The surface this binder covered, on a LURP-one-related family protein, was a stretch of beta strands and the loops around them. It was rich in aspartate and glutamate, with a tyrosine, a leucine and a phenylalanine among the charges. An 89-residue minibinder lay across it on two helices.

The target sequence was: MASTLYFKDNFFNSGKTDILSENQEVLGEVDLRSSFGSGLDIYNANGDLMYTGTFPMLSGKWNITNANDEEVGRVRSRLAFFAKKFEYEAYDRGIYEIKSEIFSTQYEMFDEEGTLAASFQRVSGWFSADAYCLENHSTILDSYELVAVVMGMHEIQKRQRSSSNG

The starting binder was: NNPFSRFSPEELEILLRKAARVERFRERLREAEAAGGESSEQEVARARRFLQNQRERLRRYIRRSLERHGLPSDDETISEAAAMALELV

Predicted starting complex, target first:
């Protein structure tokens, strides 16, 4: 069964943002400045730490660890012609390909069989405003884990823009 | 009297991250209490709930790490170690 999470339009530029239900109930939060050093933390509504995303030293890959400080996967960018492409390596849970149009903030994630596992897209008219919507179609990947993946793609892109523009 | 003297660099990094989360929510709680008002009551409750959760996680990590190293891991020792970790962040 799909899990659908909503985020306000300022999701990428906020130091803290709520993870919301379709009815604006708080299901958790992303804290972009709660980790020691560079990274972010993802909490459920009860304040349980669910995942942490960080860049390890000397790495261009975004590592995701669970609440027990165990690595569960990593995000990397991939070179692609006319598109943006990322890979989520969830270790023994498989490798997921993430695609978008080159100037889009909307993404689709596919499992190794090519089946849609998740999507992240901008929606309009949600409580009279724009928002982002994360749909989880996977029975293997956790919805909070996918939030860390989406934020990781954004953080990789920020690094690439900073390095390229100097 | 350094309870962390046997901790690896990796263990120390994890410890400091957990301590930093506790301190972050202590600060959020203080800010919410100072702001006042009805919306601050909801934020106070949320910050208090999150703070308690992070304190428990810090304590569990310290207990398991002390046990891993064969060191005393009674509640008083854990509380003293947690207080020391919070002074470092």
């Amino acid at each position: 069964m799909a899990s659908t999470l909503y985020f306000k339009d300022n999701f990428f530029n906020s130091g803290k943002t709520d993870i919301l239900s379709e009815n604006q109930e708080v299901l958790g939060e992303v804290d972009l400045r709660s980790s020691f050093g560079s990274g972010l933390d993802i909490y459920n509504a009860n304040g349980d730490l669910m995942y942490t995303g960080t860049f390890p030293m000397l790495s261009g890959k975004w590592n995701i660890t669970n609440a027990n400080d165990e690595e569960v996967g990593r995000v990397r960018s991939r070179l692609a012609f006319f598109a943006k492409k990322f890979e989520y390596e969830a270790y023994d849970r498989g490798i997921y390909e993430i695609k978008s149009e080159i100037f889009s903030t909307q993404y689709e994630m596919f499992d190794e069989e090519g089946t849609l596992a998740a999507s992240f897209q901008r929606v309009s008219g949600w409580f009279s405003a724009d928002a982002y919507c994360l749909e989880n179609h996977s029975t293997i990947l956790d919805s909070y884990e996918l939030v860390a993946v989406v934020m990781g793609m954004h953080e990789i892109q920020k690094r690439q823009r900073s390095s390229s523009n100097g | 009297n350094n309870p962390f003297s046997r901790f690896s660099p990796e263990e120390l990094e994890i410890l400091l991250r957990k301590a930093a989360r506790v301190e972050r929510f202590r600060e959020r709680l203080r800010e919410a209490e100072a702001a006042g008002g009805e919306s601050s009551e909801q934020e106070v409750a949320r910050a208090r709930r999150f703070l308690q959760n992070q304190r428990e996680r810090l304590r569990r990590y310290i207990r398991r790490s002390l046990e891993r190293h064969g060191l005393p891991s009674d509640d008083e020792t854990i509380s003293e170690a947690a207080a020391m970790a919070l002074e470092l962040v």

All the structures were computed, and each effect came from comparing predicted interfaces, with nothing measured. Every variant was built on the best design so far, the current lead, and judged against it.

We began on the binder's second helix, with arginine 46 to tyrosine. The arginine formed salt bridges with the target's Asp18 and Glu29, despite lying near the positive Lys16. The mutation was predicted to be severely damaging. The binder no longer had a reliable placement, probably because a neutral ring could not replace the charge pairing.

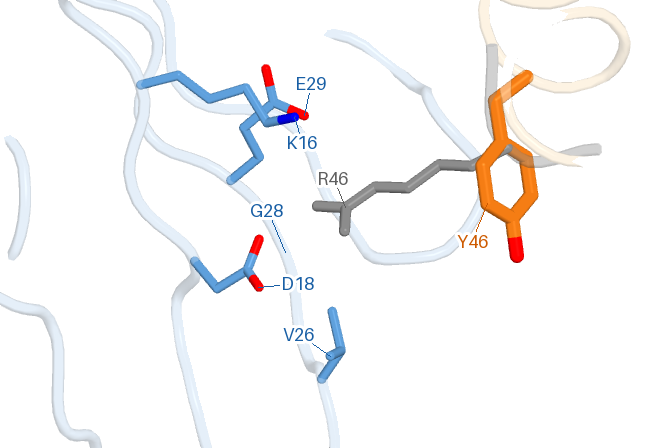
Binder arginine 46 to tyrosine, with the old side chain in gray, the new one in orange, and target residues including Lys16, Asp18 and Glu29 in blue. Here and below, any dashes link polar atoms that lie close in one sampled model; the text goes by what most predictions agree on, which may be fewer bonds.

Next came glutamine 54 to serine, on the same helix, where the glutamine hydrogen-bonded to the backbone of target Gly47. This was computed to be highly unfavorable, and the docking became uncertain. Serine can also form hydrogen bonds, but it was presumably too short to reach that loop.

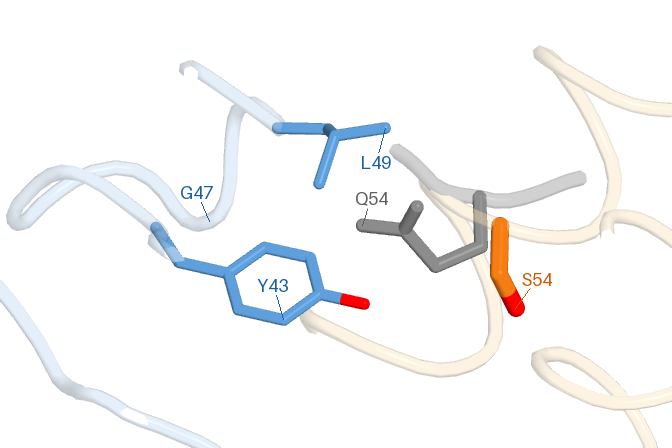
Binder glutamine 54 to serine, with target Tyr43, Gly47 and Leu49.

One turn back, phenylalanine 50 to serine replaced a ring that rested against the target's Glu29, Tyr43, Asn46 and Gly47. The predicted damage was large. No trustworthy arrangement emerged, and a small polar side chain would likely have left a hollow where the ring had been.

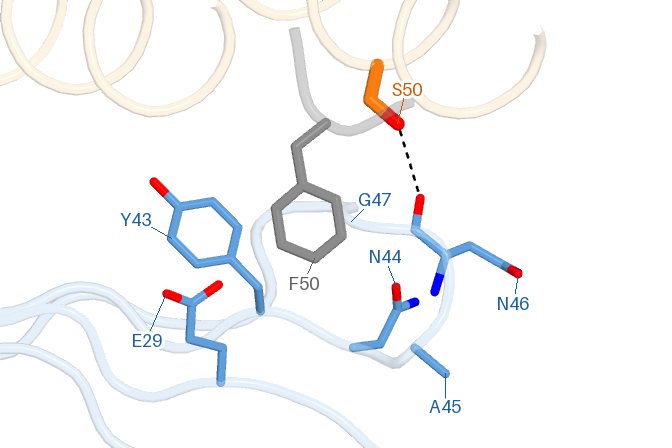
Binder phenylalanine 50 to serine, with target Glu29, Tyr43, Asn46 and Gly47.

On the first helix, phenylalanine 25 to valine altered another neighbor of target Tyr43. It was computed to be strongly unfavorable, leaving the binder's position unresolved. Valine kept the hydrophobic character, so the missing ingredient may have been the reach and flat face of the ring.

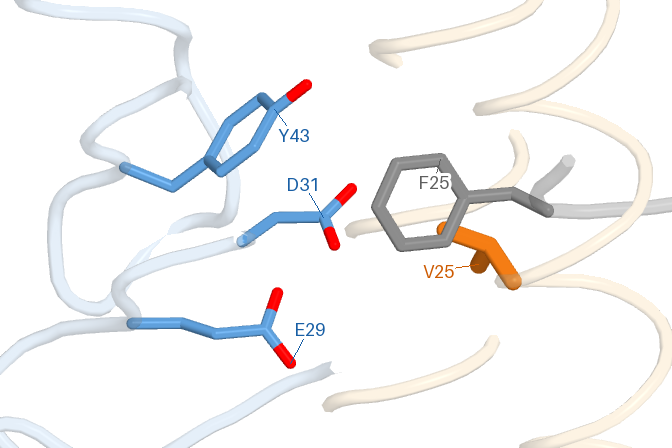
Binder phenylalanine 25 to valine, with target Glu29, Asp31 and Tyr43.

Then we had arginine 49 to phenylalanine. This second-helix arginine hydrogen-bonded to the backbone of target Ala45 and leaned on Asn46. The variant was predicted to be very damaging, and the complex could not be modelled with confidence. Phenylalanine has no side-chain donor to offer a backbone carbonyl, which may explain the loss.

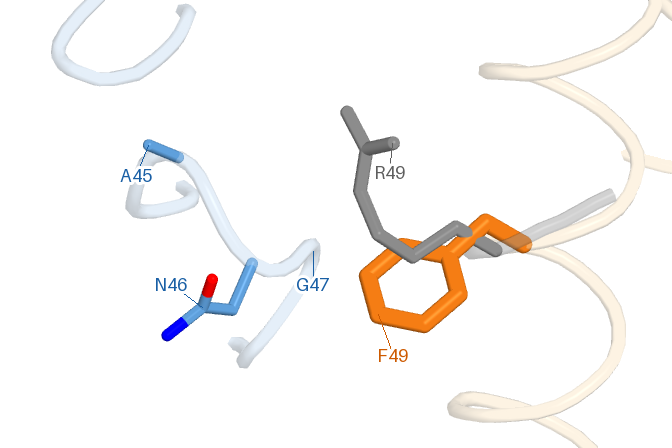
Binder arginine 49 to phenylalanine, with target Ala45, Asn46 and Gly47.

Arginine 21 to glutamine changed a first-helix residue with several jobs: a salt bridge with target Asp41, a hydrogen bond to Thr52, and packing against Asp41 and Leu49. The computed effect was sharply unfavorable. The binder found no dependable position, which suggested that a shorter, neutral side chain could not do that combined work.

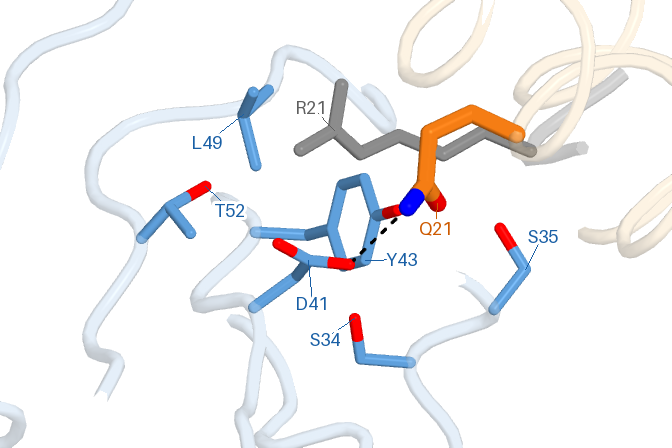
Binder arginine 21 to glutamine, with target Asp41, Leu49 and Thr52.

Nearby, lysine 18 to histidine replaced the salt-bridge partner of Asp69, in a target loop. This mutation was predicted to be advantageous, and it became part of the current lead. Histidine hydrogen-bonded to the same aspartate, while binder Leu16 came against target Phe36. Perhaps the shorter side chain let the helix settle differently, and a full positive charge did not seem necessary here.

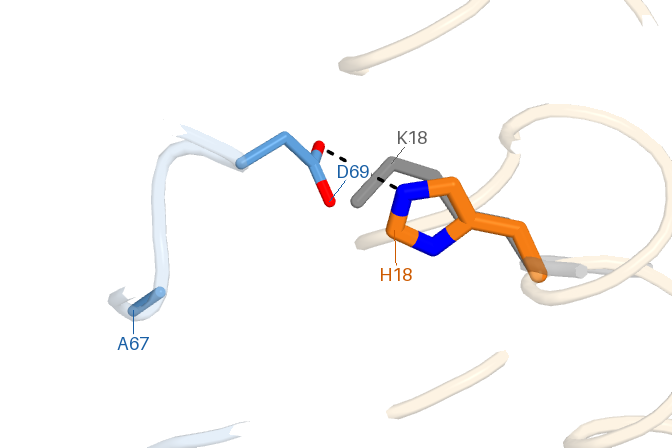
Binder lysine 18 to histidine, with target Ala67 and Asp69.

The following variant, phenylalanine 25 to glutamate, returned to the ring beside target Tyr43. It was computed to be deeply unfavorable, with no convincing docking. As with valine, the aromatic contact was gone, and a negative charge near the target's Glu29 and Asp31 may have added repulsion.

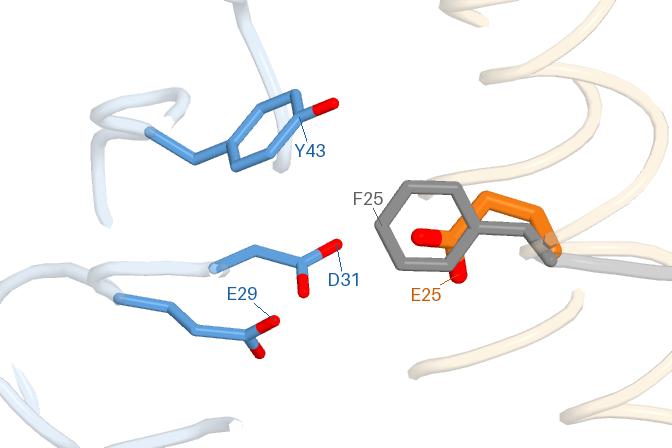
Binder phenylalanine 25 to glutamate, with target Glu29, Asp31 and Tyr43.

Further along the second helix came arginine 57 to isoleucine. In the current lead, the arginine lay against target Leu49 and hydrogen-bonded to the backbone of Ala67. The swap was predicted to be tolerated, but it brought no gain and was not kept. Isoleucine retained only the Leu49 contact. Elsewhere, binder Ala20 met target Phe36, Arg28 paired with Asp31, and Arg49 bonded to the backbone of Asn46. Either the lost hydrogen bond mattered little or these contacts made up for it.

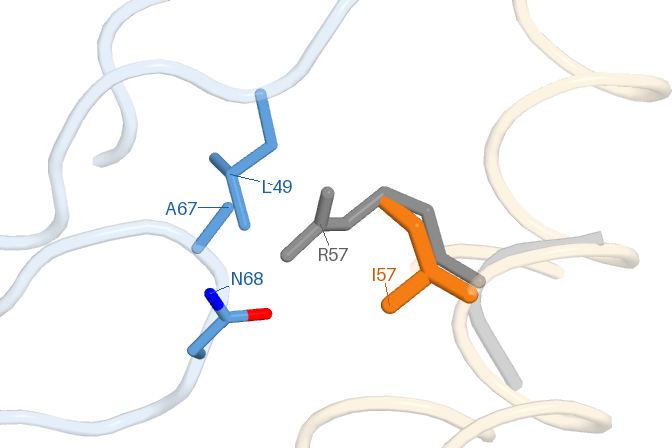
Binder arginine 57 to isoleucine, with target Leu49, Ala67 and Asn68.

Arginine 17 to tyrosine involved a first-helix side chain that by then only grazed target Thr54. The computed effect was neutral, so the current lead stood. The tyrosine settled against the target's Arg33 and Phe36, plausible partners for a ring, and the contacts did not explain why that earned nothing.

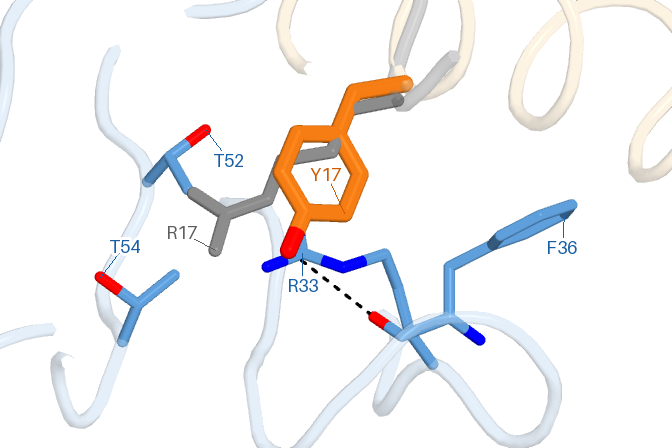
Binder arginine 17 to tyrosine, with target Arg33, Phe36 and Thr54.

With phenylalanine 25 to asparagine, a small amide took the place of the ring on target Tyr43. The prediction was that this was damaging. Asparagine did hydrogen-bond to the tyrosine, but binder Arg28 stopped packing against target Lys16, and Arg49 lost hold of Ala45 and Asn46. A polar link was apparently a poor substitute for aromatic packing.

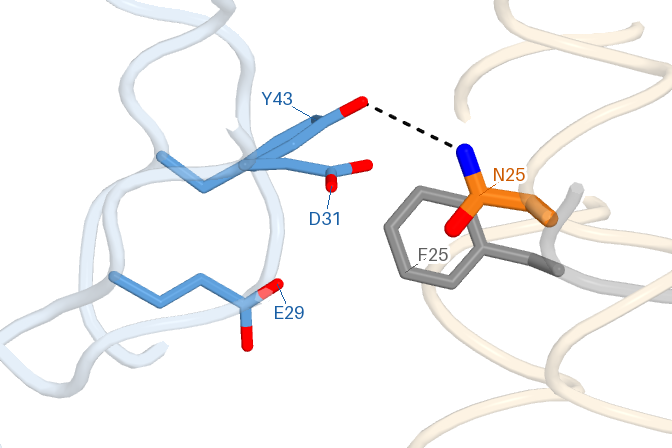
Binder phenylalanine 25 to asparagine, with target Glu29, Asp31 and Tyr43.

Arginine 46 to glycine removed the side chain that paired with the target's Asp18 and Glu29. This was computed to be very unfavorable, and the binder's placement became doubtful. As with tyrosine, the lost charge was the likely cause, and glycine may also have loosened the helix.

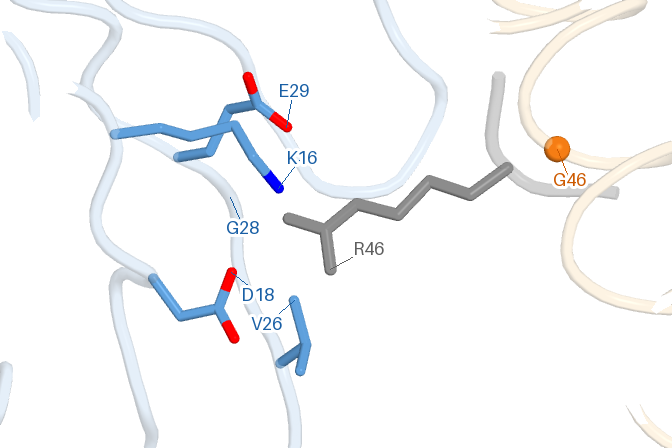
Binder arginine 46 to glycine, with target Lys16, Asp18 and Glu29.

We then came to arginine 57 to histidine, again replacing the contacts with target Leu49 and the Ala67 backbone. The result was computed to be favorable, and this mutation joined His18 in the current lead. The histidine only brushed the target's Asp48, Leu49 and Ala67, while binder Arg28 gained a salt bridge with Asp31. That bridge had also appeared with isoleucine, without benefit, so the contacts left the gain unexplained.

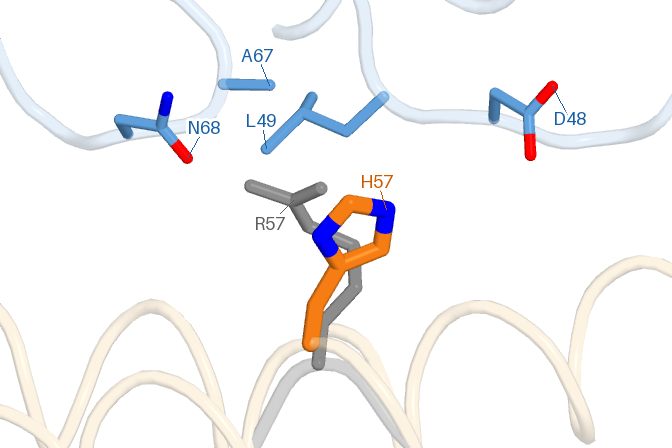
Binder arginine 57 to histidine, with target Asp48, Leu49 and Ala67.

On this new background, phenylalanine 25 to asparagine was tried again, with the ring still resting on target Tyr43. This time it was predicted to be heavily damaging. The asparagine again hydrogen-bonded to Tyr43, and binder Asn53 reached the backbone of target Gly47, but Arg49 once more let go of Ala45 and Asn46. The repeated loss suggested that the ring helped seat the neighboring helix too.

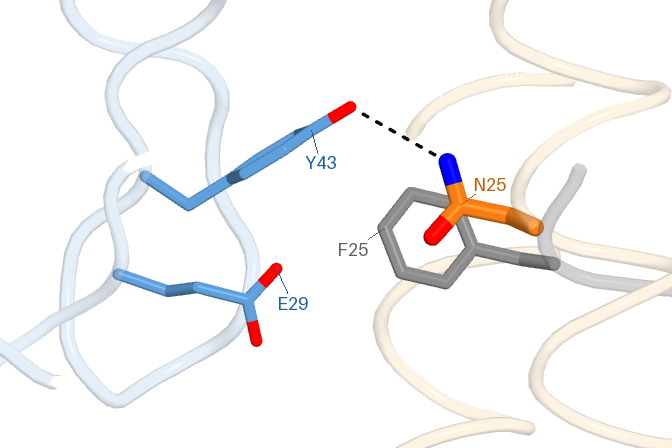
Binder phenylalanine 25 to asparagine, with target Glu29 and Tyr43.

Phenylalanine 50 to methionine put a flexible hydrophobic chain where the ring touched target Glu29, Tyr43 and Gly47. The computed outcome was unfavorable. Methionine touched the same residues, but its neighbors shifted. Binder Arg46 left Asp18 and Lys16 and bonded to the backbone of target Ala45, while Arg49 moved its hydrogen bond from Ala45 to Asn46. Taken with the serine result, this suggested that bulk helped here and that a rigid ring fitted better still.

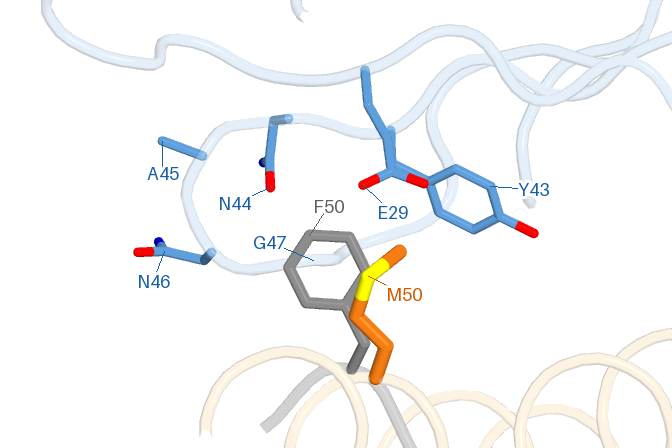
Binder phenylalanine 50 to methionine, with target Glu29, Tyr43 and Gly47.

Arginine 46 to methionine placed a long, uncharged side chain at the site of the salt bridges with target Asp18 and Glu29. A strongly damaging effect was predicted. Methionine made no lasting contact with the target, and a new hydrogen bond from binder Arg64 to the backbone of target Asn68 did not compensate. Tyrosine, glycine and methionine differ widely in shape, so their shared lack of positive charge was the simplest explanation.

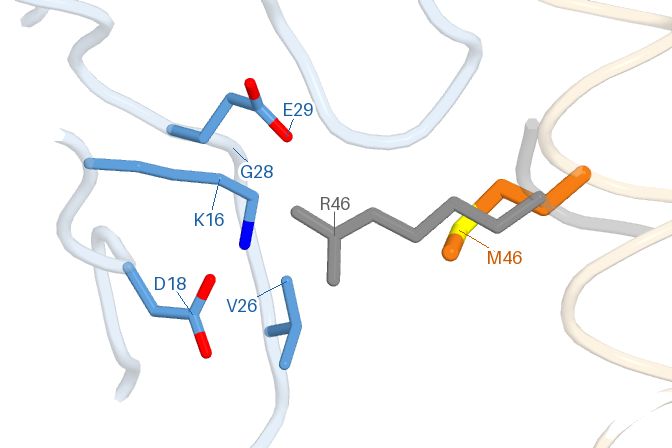
Binder arginine 46 to methionine, with target Lys16, Asp18 and Glu29.

Back on the first helix, arginine 24 to tyrosine replaced a residue that lay against target Asp31 and formed a salt bridge with it. This was predicted to be highly advantageous, and the variant became the current lead. Tyrosine hydrogen-bonded to Asp31 and packed against Asp31, Arg33 and Ser34. Binder Arg17 now touched target Ser35, and Arg21 met Ser34, including through a hydrogen bond between their backbones. The ring probably suited this loop because it could engage the aspartate without bringing a like charge near Arg33.

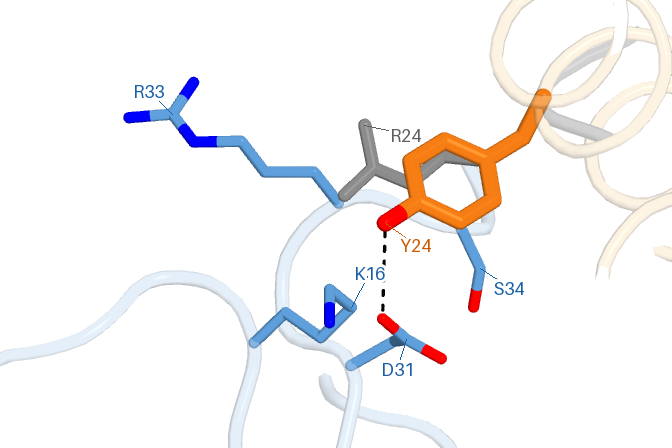
Binder arginine 24 to tyrosine, with target Asp31, Arg33 and Ser34.

That variant was the best overall, carrying lysine 18 to histidine, arginine 57 to histidine and arginine 24 to tyrosine. It was computed to be far more favorable than the starting design, with a confidently modelled interface.

Its sequence was: NNPFSRFSPEELEILLRHAARVEYFRERLREAEAAGGESSEQEVARARRFLQNQREHLRRYIRRSLERHGLPSDDETISEAAAMALELV

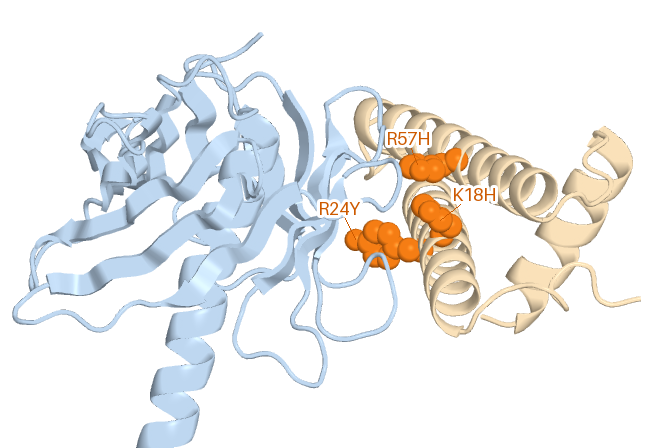
The whole final complex, with the target in pale blue, the binder in pale orange, and the side chains that differ from the start as orange spheres.

So what did this target want from a binder? The predictions favored aromatic rings at binder positions 25 and 50, both against target Tyr43. They favored arginine at 46, facing Asp18 and Glu29, and at 21, facing Asp41 and Thr52. Along the target loop from Ala45 to Gly47, they favored long side chains able to donate hydrogen bonds to the backbone, namely the binder's Arg49 and Gln54.

Positive charge was not preferred everywhere, however. The predictions favored tyrosine at binder position 24, against target Asp31 and the adjoining loop, and histidine at 18, beside Asp69. They also favored histidine at 57, which in the final model rested on Leu49 and bonded to the Ala67 backbone, while position 17 accepted arginine or tyrosine. The things to avoid, by these predictions, were removing the charge at 21 or 46, giving up the backbone hydrogen bonds from 49 and 54, and trading either phenylalanine for something smaller, more flexible or polar.